# Editing a minibinder against purine-nucleoside phosphorylase

The target was purine-nucleoside phosphorylase from Terasakiella: MEKILISACLFGEKVRYDGGDTLIDDPIMAQWKKEDRFIVLCPEVAGGLPVPRKPCERDLETGQVISQDGEDFTDAFHQGASIALNLAKKHNIRHALLKERSPSCGVNLIYDGTFTSNKIKGLGITAKLLKENGINIYSEFDLDQLKTDLHEK

The starting design was a 70-residue minibinder: SILDFVRKNSPEEVAKLIRKLAKNKSNLSKKTIKEIFKIIKERGFEGSPYYYTFKYLLLYLYFLFYDDNQ

The predicted pose of the binder on its target:
């Protein structure tokens, strides 16, 4: 069965910055779990960030990832992204299901670095690295497209 | 030994070790990884702020070298 790299919070792990999750509520999730398709990762935690933690946003002008209290986590985010890519290469992963609006995993939207809930078009650090390496990226809002693309395989 | 370190040291020190192993892409045996998880549970580290560090980095090392799940 083709493997899917999935953001841990979408898988139901309580690893969001506030200790919550964003478990996907779709019957396909039970089927893919039964088929053993998922490789689960939280790139922020894998890069060294704790749970809970202060939220981070990308500053697109500087390329940094900064916490709400001003601490720079840019290197941690890139380390988590590298870990995600290493797993994807090891398991020949062609599809990644990533949490939308995350500074690591955002697929279509990210927050703009002002901590004002303002969303802009952009990629999270992990999403960008995976896409640049030929991996198809999907958010929880693109689940139907992911189903279609996996069905062809 | 890695197991002795995990048995004897604080969650914070264990997290530092595990981060170093992950950074080095250390090829730990399946048995060693499973024993580390067992010790973490036995010591009650599931409540530690470092628990998810243990979980994801040990899983990373596992899946970096092995194809089976869990």
């Amino acid at each position: 069965m083709e493997k899917i790299l999935i953001s841990a919070c979408l898988f139901g792990e309580k690893v969001r910055y506030d200790g919550g999750d964003t478990l996907i509520d779709d019957p396909i999730m039970a089927q893919w779990k039964k088929e053993d398709r998922f490789i689960v990762l939280c790139p922020e935690v894998a890069g060294g960030l704790p749970v809970p933690r202060k939220p981070c946003e990308r500053d697109l002008e500087t390329g940094q990832v900064i916490s709400q209290d001003g601490e720079d986590f840019t290197d941690a985010f890139h380390q988590g992204a590298s870990i995600a890519l290493n797993l994807a290469k090891k398991h020949n992963i062609r599809h990644a299901l990533l949490k939308e609006r995350s500074p690591s995993c955002g697929v279509n939207l990210i927050y703009d670095g002002t901590f004002t809930s303002n969303k802009i078009k952009g990629l999270g650090i992990t999403a960008k690295l995976l896409k640049e390496n030929g991996i198809n990226i999907y958010s929880e809002f693109d689940l139907d497209q992911l189903k279609t693309d996996l069905h062809e395989k | 030994s890695i197991l002795d370190f995990v048995r004897k040291n604080s969650p914070e020190e264990v997290a530092k070790l595990i981060r170093k192993l992950a950074k080095n892409k250390s090829n730990l045996s399946k048995k060693t990884i499973k024993e580390i998880f067992k010790i973490i549970k036995e010591r009650g580290f599931e409540g530690s702020p470092y628990y998810y560090t243990f979980k994801y980095l040990l899983l990373y090392l596992y899946f970096l070298f092995y194809d089976d799940n869990q």

The site combined a largely nonpolar stretch of the target, V45 to V51, with a helical face running from Q79 to H91, strand residues V40 and L41, and a loop bearing E13 and V15. The binder met it mainly through helix 4, where K55 formed a salt bridge with target E13, and Y56 hydrogen-bonded to the same glutamate while resting against target A8, V40 and L41.

Nothing was measured in a laboratory: every structure and every effect was computed. Each variant was made from, and compared with, the best design so far, called the current lead.

## 1. L57A

The prediction for L57A was that binding went sharply down. In helix 4, L57 had rested against target A46, and with alanine the binder could not be placed reliably. The leucine probably supplied a nonpolar contact that a methyl group was too short to make.

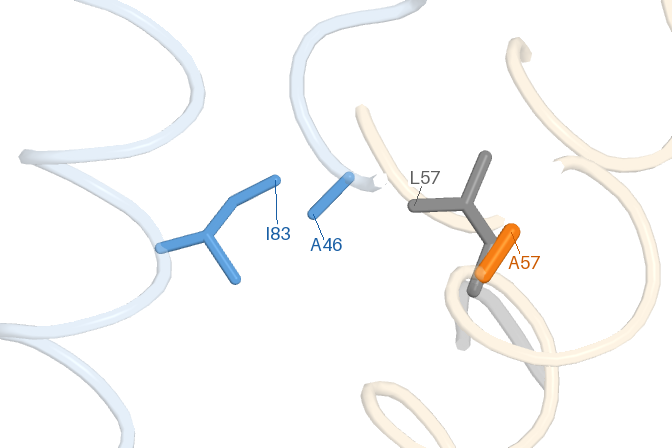
L57A with target A46 and I83, showing the old side chain in gray, the new one in orange and target residues in blue. In every panel, a dashed line is a polar contact in that particular model; the description keeps to bonds found in a majority of the models.

## 2. P49W

The expected effect of P49W on affinity was strongly detrimental. This loop proline had only grazed target P50 and V51, yet the variant had no dependable binding arrangement. Tryptophan may have been too bulky, or the loop may have needed proline's rigidity.

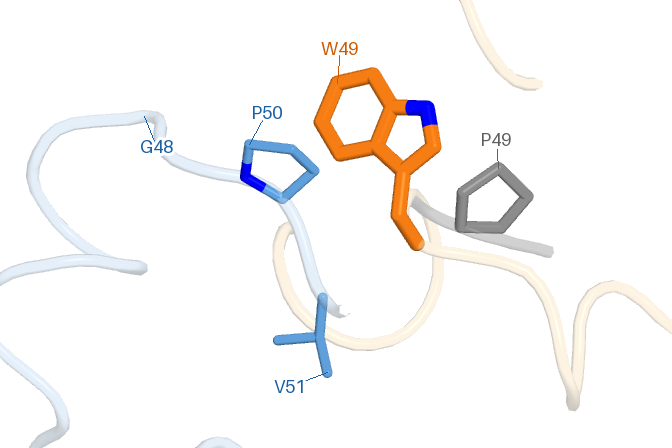
P49W laid onto the earlier design's pose, with target G48, P50 and V51.

## 3. F65L

F65L gave a binder predicted to be on par with the current lead, and was not kept. Neither side chain at this helix 4 position held a steady contact with the target. Binder R19 gained contacts with target A76 and Q79, without evident benefit.

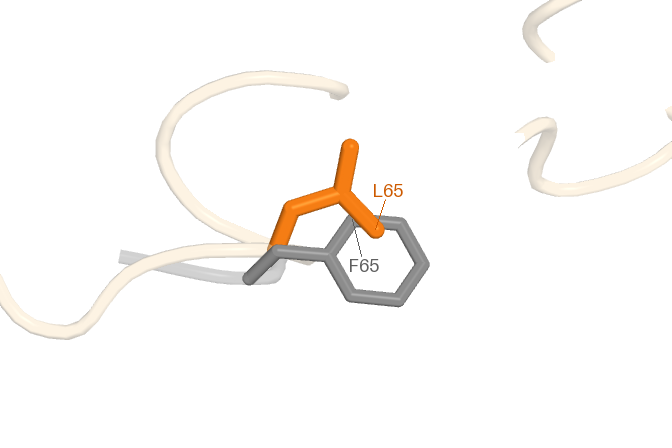
F65L with the old binder laid onto the new pose and no target residue close enough to draw.

## 4. Y60V

For Y60V, computed binding went down. Y60 in helix 4 had lain against target I83, N86 and L87 and hydrogen-bonded to N86, whereas the variant's placement was uncertain. Valine remained nonpolar but lacked the ring's reach and the hydroxyl, which may explain the loss.

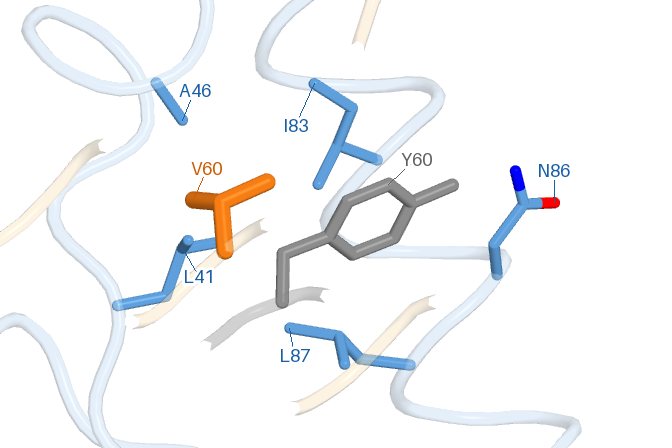
Y60V with target L41, A46, I83, N86 and L87.

## 5. Y60R

The modelled effect of Y60R on affinity was severely detrimental. Again, the tyrosine's contacts gave way to an uncertain complex. Arginine offered length and hydrogen-bond donors, but its charge probably suited target I83 and L87 poorly. Both replacements pointed to a need for a large, uncharged ring.

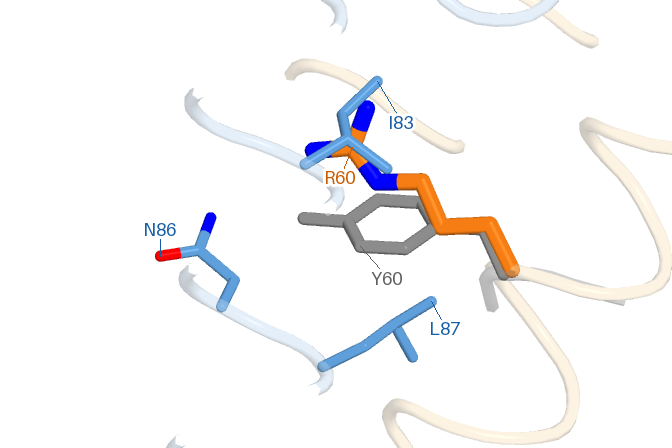
Y60R laid onto the earlier design's pose, with target I83, N86 and L87.

## 6. T53I

T53I was predicted to make a better binder, and the variant became the current lead. In helix 4, threonine had scarcely reached target V45, while isoleucine nestled against target V45, G48 and L49. Binder Y52 also gained contact with target V45. Exchanging a hydroxyl for more hydrocarbon apparently suited this nonpolar patch.

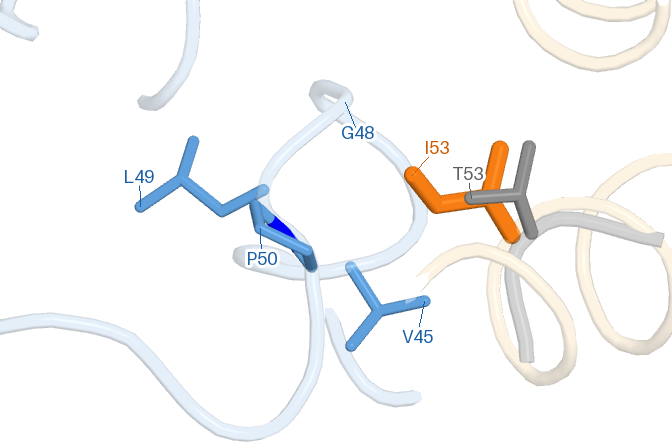
T53I with target V45, G48, L49 and P50.

## 7. F65H

The call for F65H was a fall in predicted binding. In the current lead, F65 brushed target K90. Histidine made no lasting contact, and binder F63 lost its packing against target H91. Since leucine had been tolerated earlier, a nonpolar residue here may have helped position the end of helix 4.

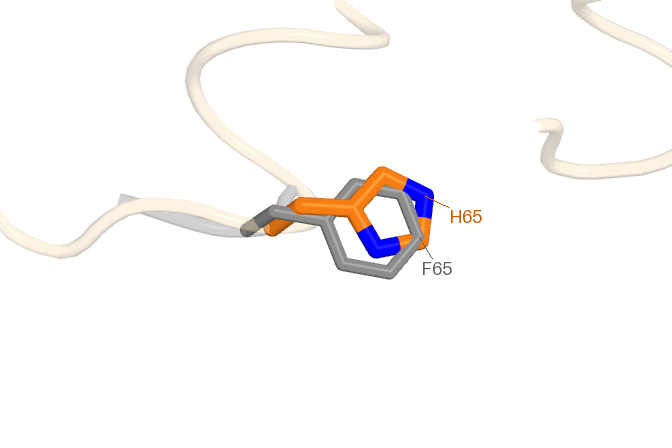
F65H, with no target residue near enough to draw.

## 8. D67W

The expected effect of D67W on affinity was detrimental. In the loop after helix 4, D67 had formed a salt bridge with target K90. Tryptophan instead lay against target K3 and H91, and binder F63 lost its packing with that histidine. The new contacts seemingly could not repay those losses.

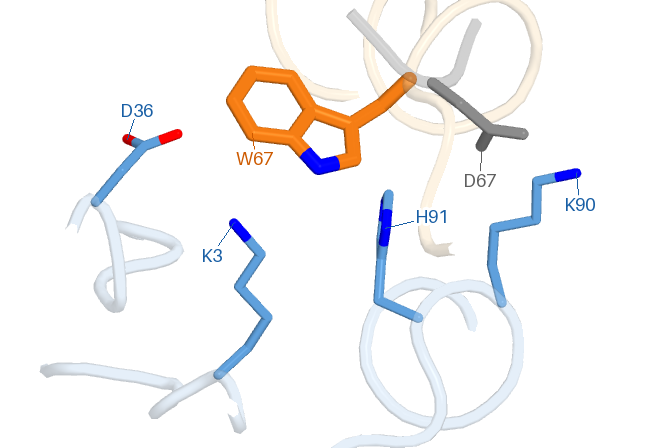
D67W with target K3, D36, K90 and H91.

## 9. P49T

P49T was predicted to bind far more poorly than the current lead. Proline and threonine both made a backbone-to-backbone hydrogen bond with target V51, so the contacts did not explain the result. With both small and large replacements faring badly, proline's restriction of the loop backbone seemed the likeliest requirement.

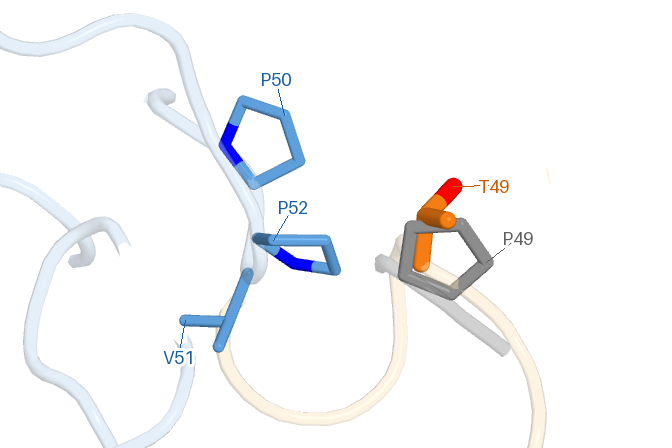
P49T with target P50, V51 and P52.

## 10. I53W

With I53W, computed binding dropped steeply. Isoleucine had fitted against target V45, G48 and L49, but tryptophan left no convincing complex. Taken with the earlier gain over threonine, this suggested a nonpolar space with room for a branched chain but not a double ring.

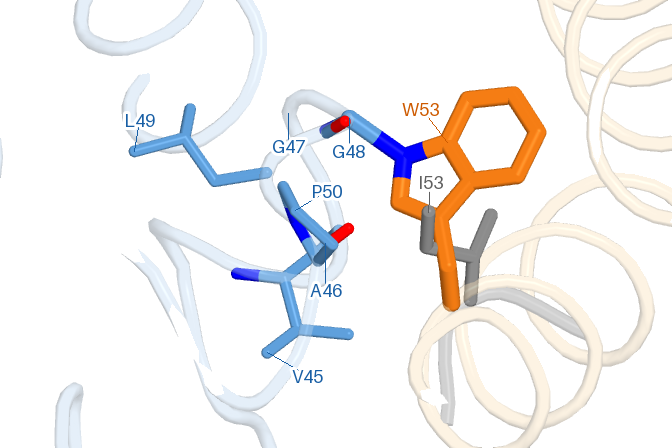
I53W with target V45 through P50.

## 11. F63Y

No effect on affinity was expected from F63Y, and the current lead stood. Late in helix 4, tyrosine retained the backbone hydrogen bond to target H91 but lost phenylalanine's packing against it. Binder N69 gained contact with target D36, so the changes may have offset each other.

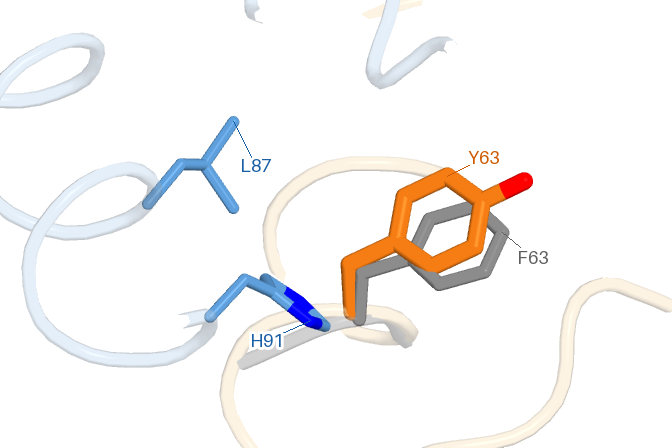
F63Y with target L87 and H91.

## 12. R19V

R19V gave a better predicted binder and was carried forward with T53I. In helix 2, arginine had pressed against target G48 and hydrogen-bonded to target Q79 and the backbone of target G47. Valine merely skimmed target G48, while binder K23 now settled against target Q79. Removing a long, flexible side chain may have let the helix sit more comfortably, despite the lost hydrogen bonds.

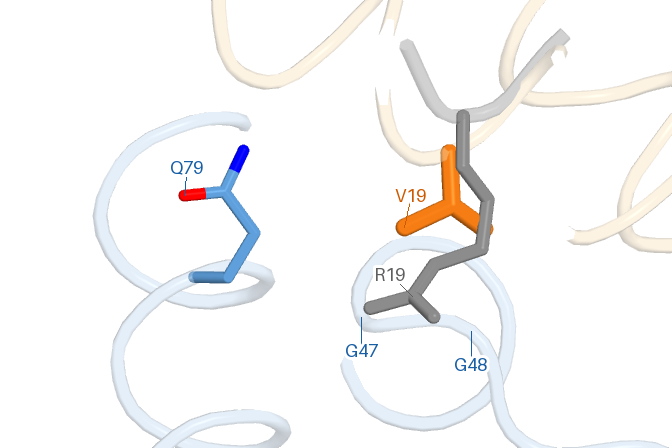
R19V with target G47, G48 and Q79.

## 13. A22D

The prediction for A22D was that binding went far down. A22 in helix 2 had lightly touched target Q79 and I83, and the aspartate variant could not be positioned with confidence. A larger, charged group was probably hard to accommodate beside the target's isoleucine.

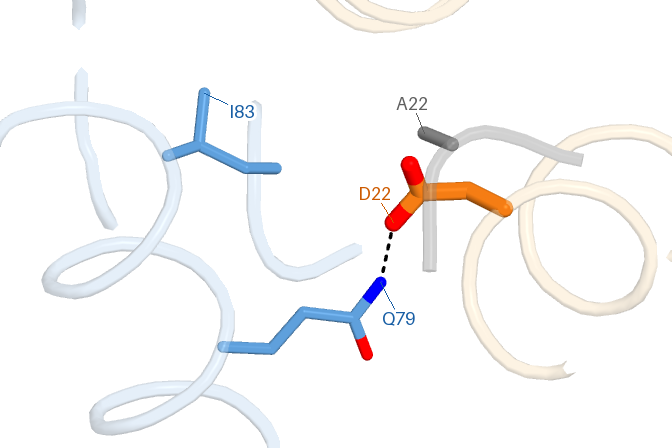
A22D with target Q79 and I83.

## 14. K25Q

K25Q had no appreciable effect on modelled affinity and was not retained. Lysine and glutamine at this loop position each made only glancing contact with target N86, consistent with a peripheral spot that accepted either polar side chain.

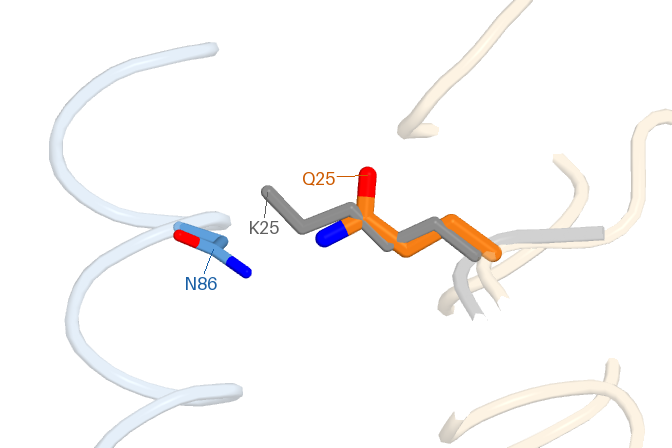
K25Q with target N86.

## 15. F63D

F63D was predicted to make a better binder and joined the current lead. Phenylalanine had leaned on target H91. Aspartate sat against target L87 and H91, hydrogen-bonded to that histidine, and made a backbone hydrogen bond to target K90. A short, acidic acceptor plausibly suited this histidine and lysine neighborhood better than either aromatic ring.

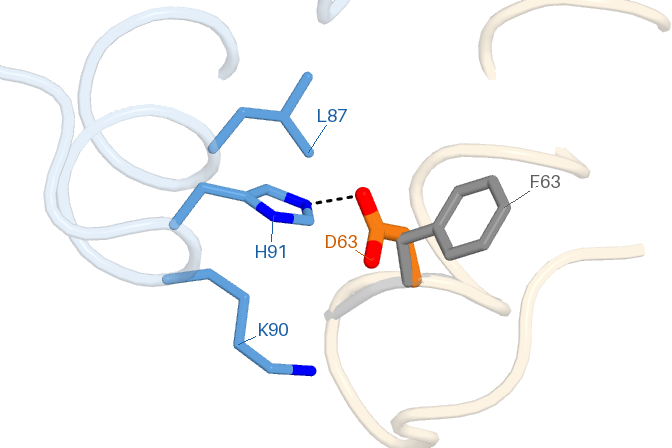
F63D with target L87, K90 and H91.

## 16. L64R

For L64R, predicted binding was down. L64 in helix 4 had made a backbone hydrogen bond to target K90, which arginine only brushed. A positive charge near that lysine may have disturbed the local fit.

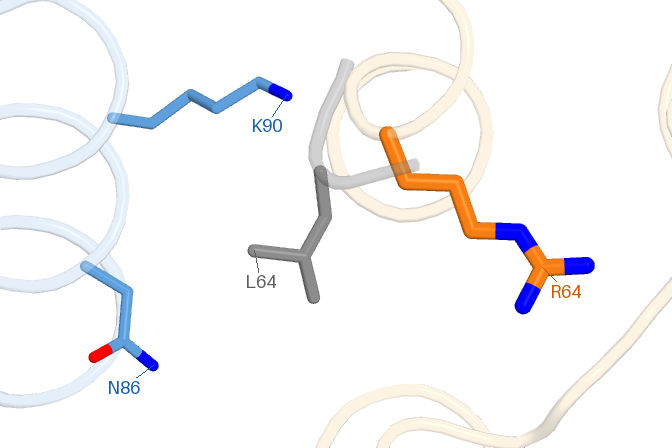
L64R with target N86 and K90.

## 17. Y52W

The computed effect of Y52W on affinity was detrimental. Y52 in helix 4 had contacted target V15 and V45. Tryptophan kept both and added target E13 and V51, while binder Y56 also reached target V45. The contacts did not account for the decline, although the larger ring may have strained the fit.

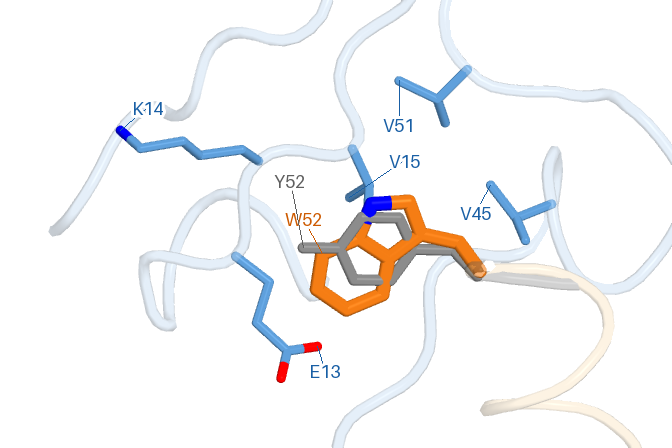
Y52W with target E13, K14, V15, V45 and V51.

## 18. L64W

L64W was expected to bind more poorly than the current lead. Tryptophan preserved the backbone hydrogen bond to target K90 and added packing against target N86 and K90, but binder D63 lost its contact with target L87. Like arginine, it may have been too large for the end of helix 4 to sit well.

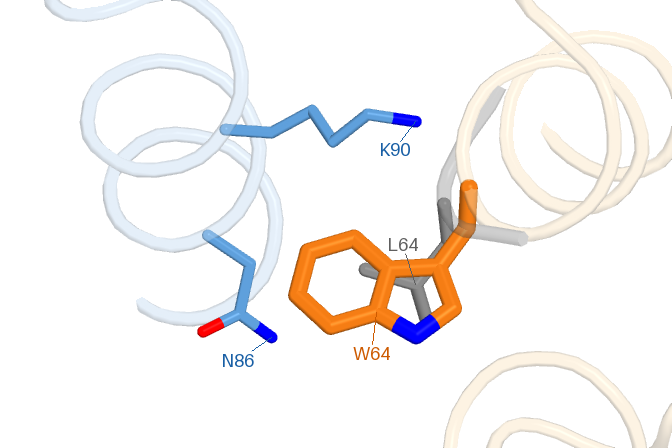
L64W with target N86 and K90.

## The final design

The best design carried T53I, R19V and F63D, and was predicted to bind far better than the start, with a confidently modelled interface.

Its sequence was: SILDFVRKNSPEEVAKLIVKLAKNKSNLSKKTIKEIFKIIKERGFEGSPYYYIFKYLLLYLYDLFYDDNQ

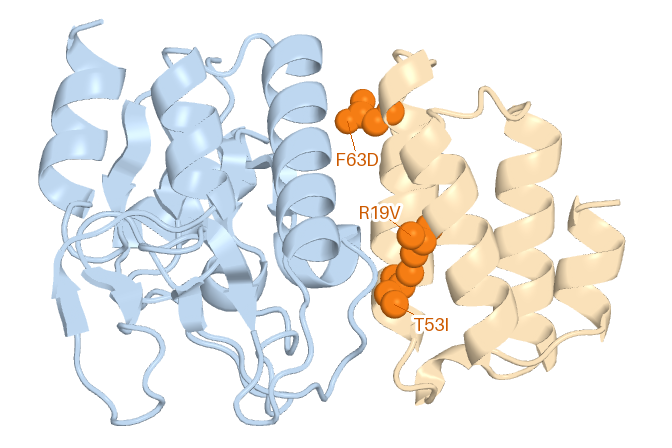
The final complex, with the target in pale blue, the binder in pale orange and the side chains changed by R19V, T53I and F63D as orange spheres.

## What this target wants from a binder

The predictions favored an interface carried by binder helix 4. Medium-sized nonpolar side chains, I53 and L57, suited the target's V45 to L49 stretch. Tyrosine was preferred at binder position 52, against target V15 and V45, and at 60, against target I83, N86 and L87. Acidic residues at binder positions 63 and 67 suited target H91 and K90. Binder K55 and Y56 engaged target E13 in both the starting and final designs, but were never edited.

Around this core, the predictions favored a binder with proline at 49, alanine at 22, valine over arginine at 19, leucine at 64 and a nonpolar residue at 65. They disfavored shortening L57 or Y60, placing aspartate at 22 or arginine at 60 or 64, and introducing tryptophan at 49, 52, 53, 64 or 67, even where it touched more of the target.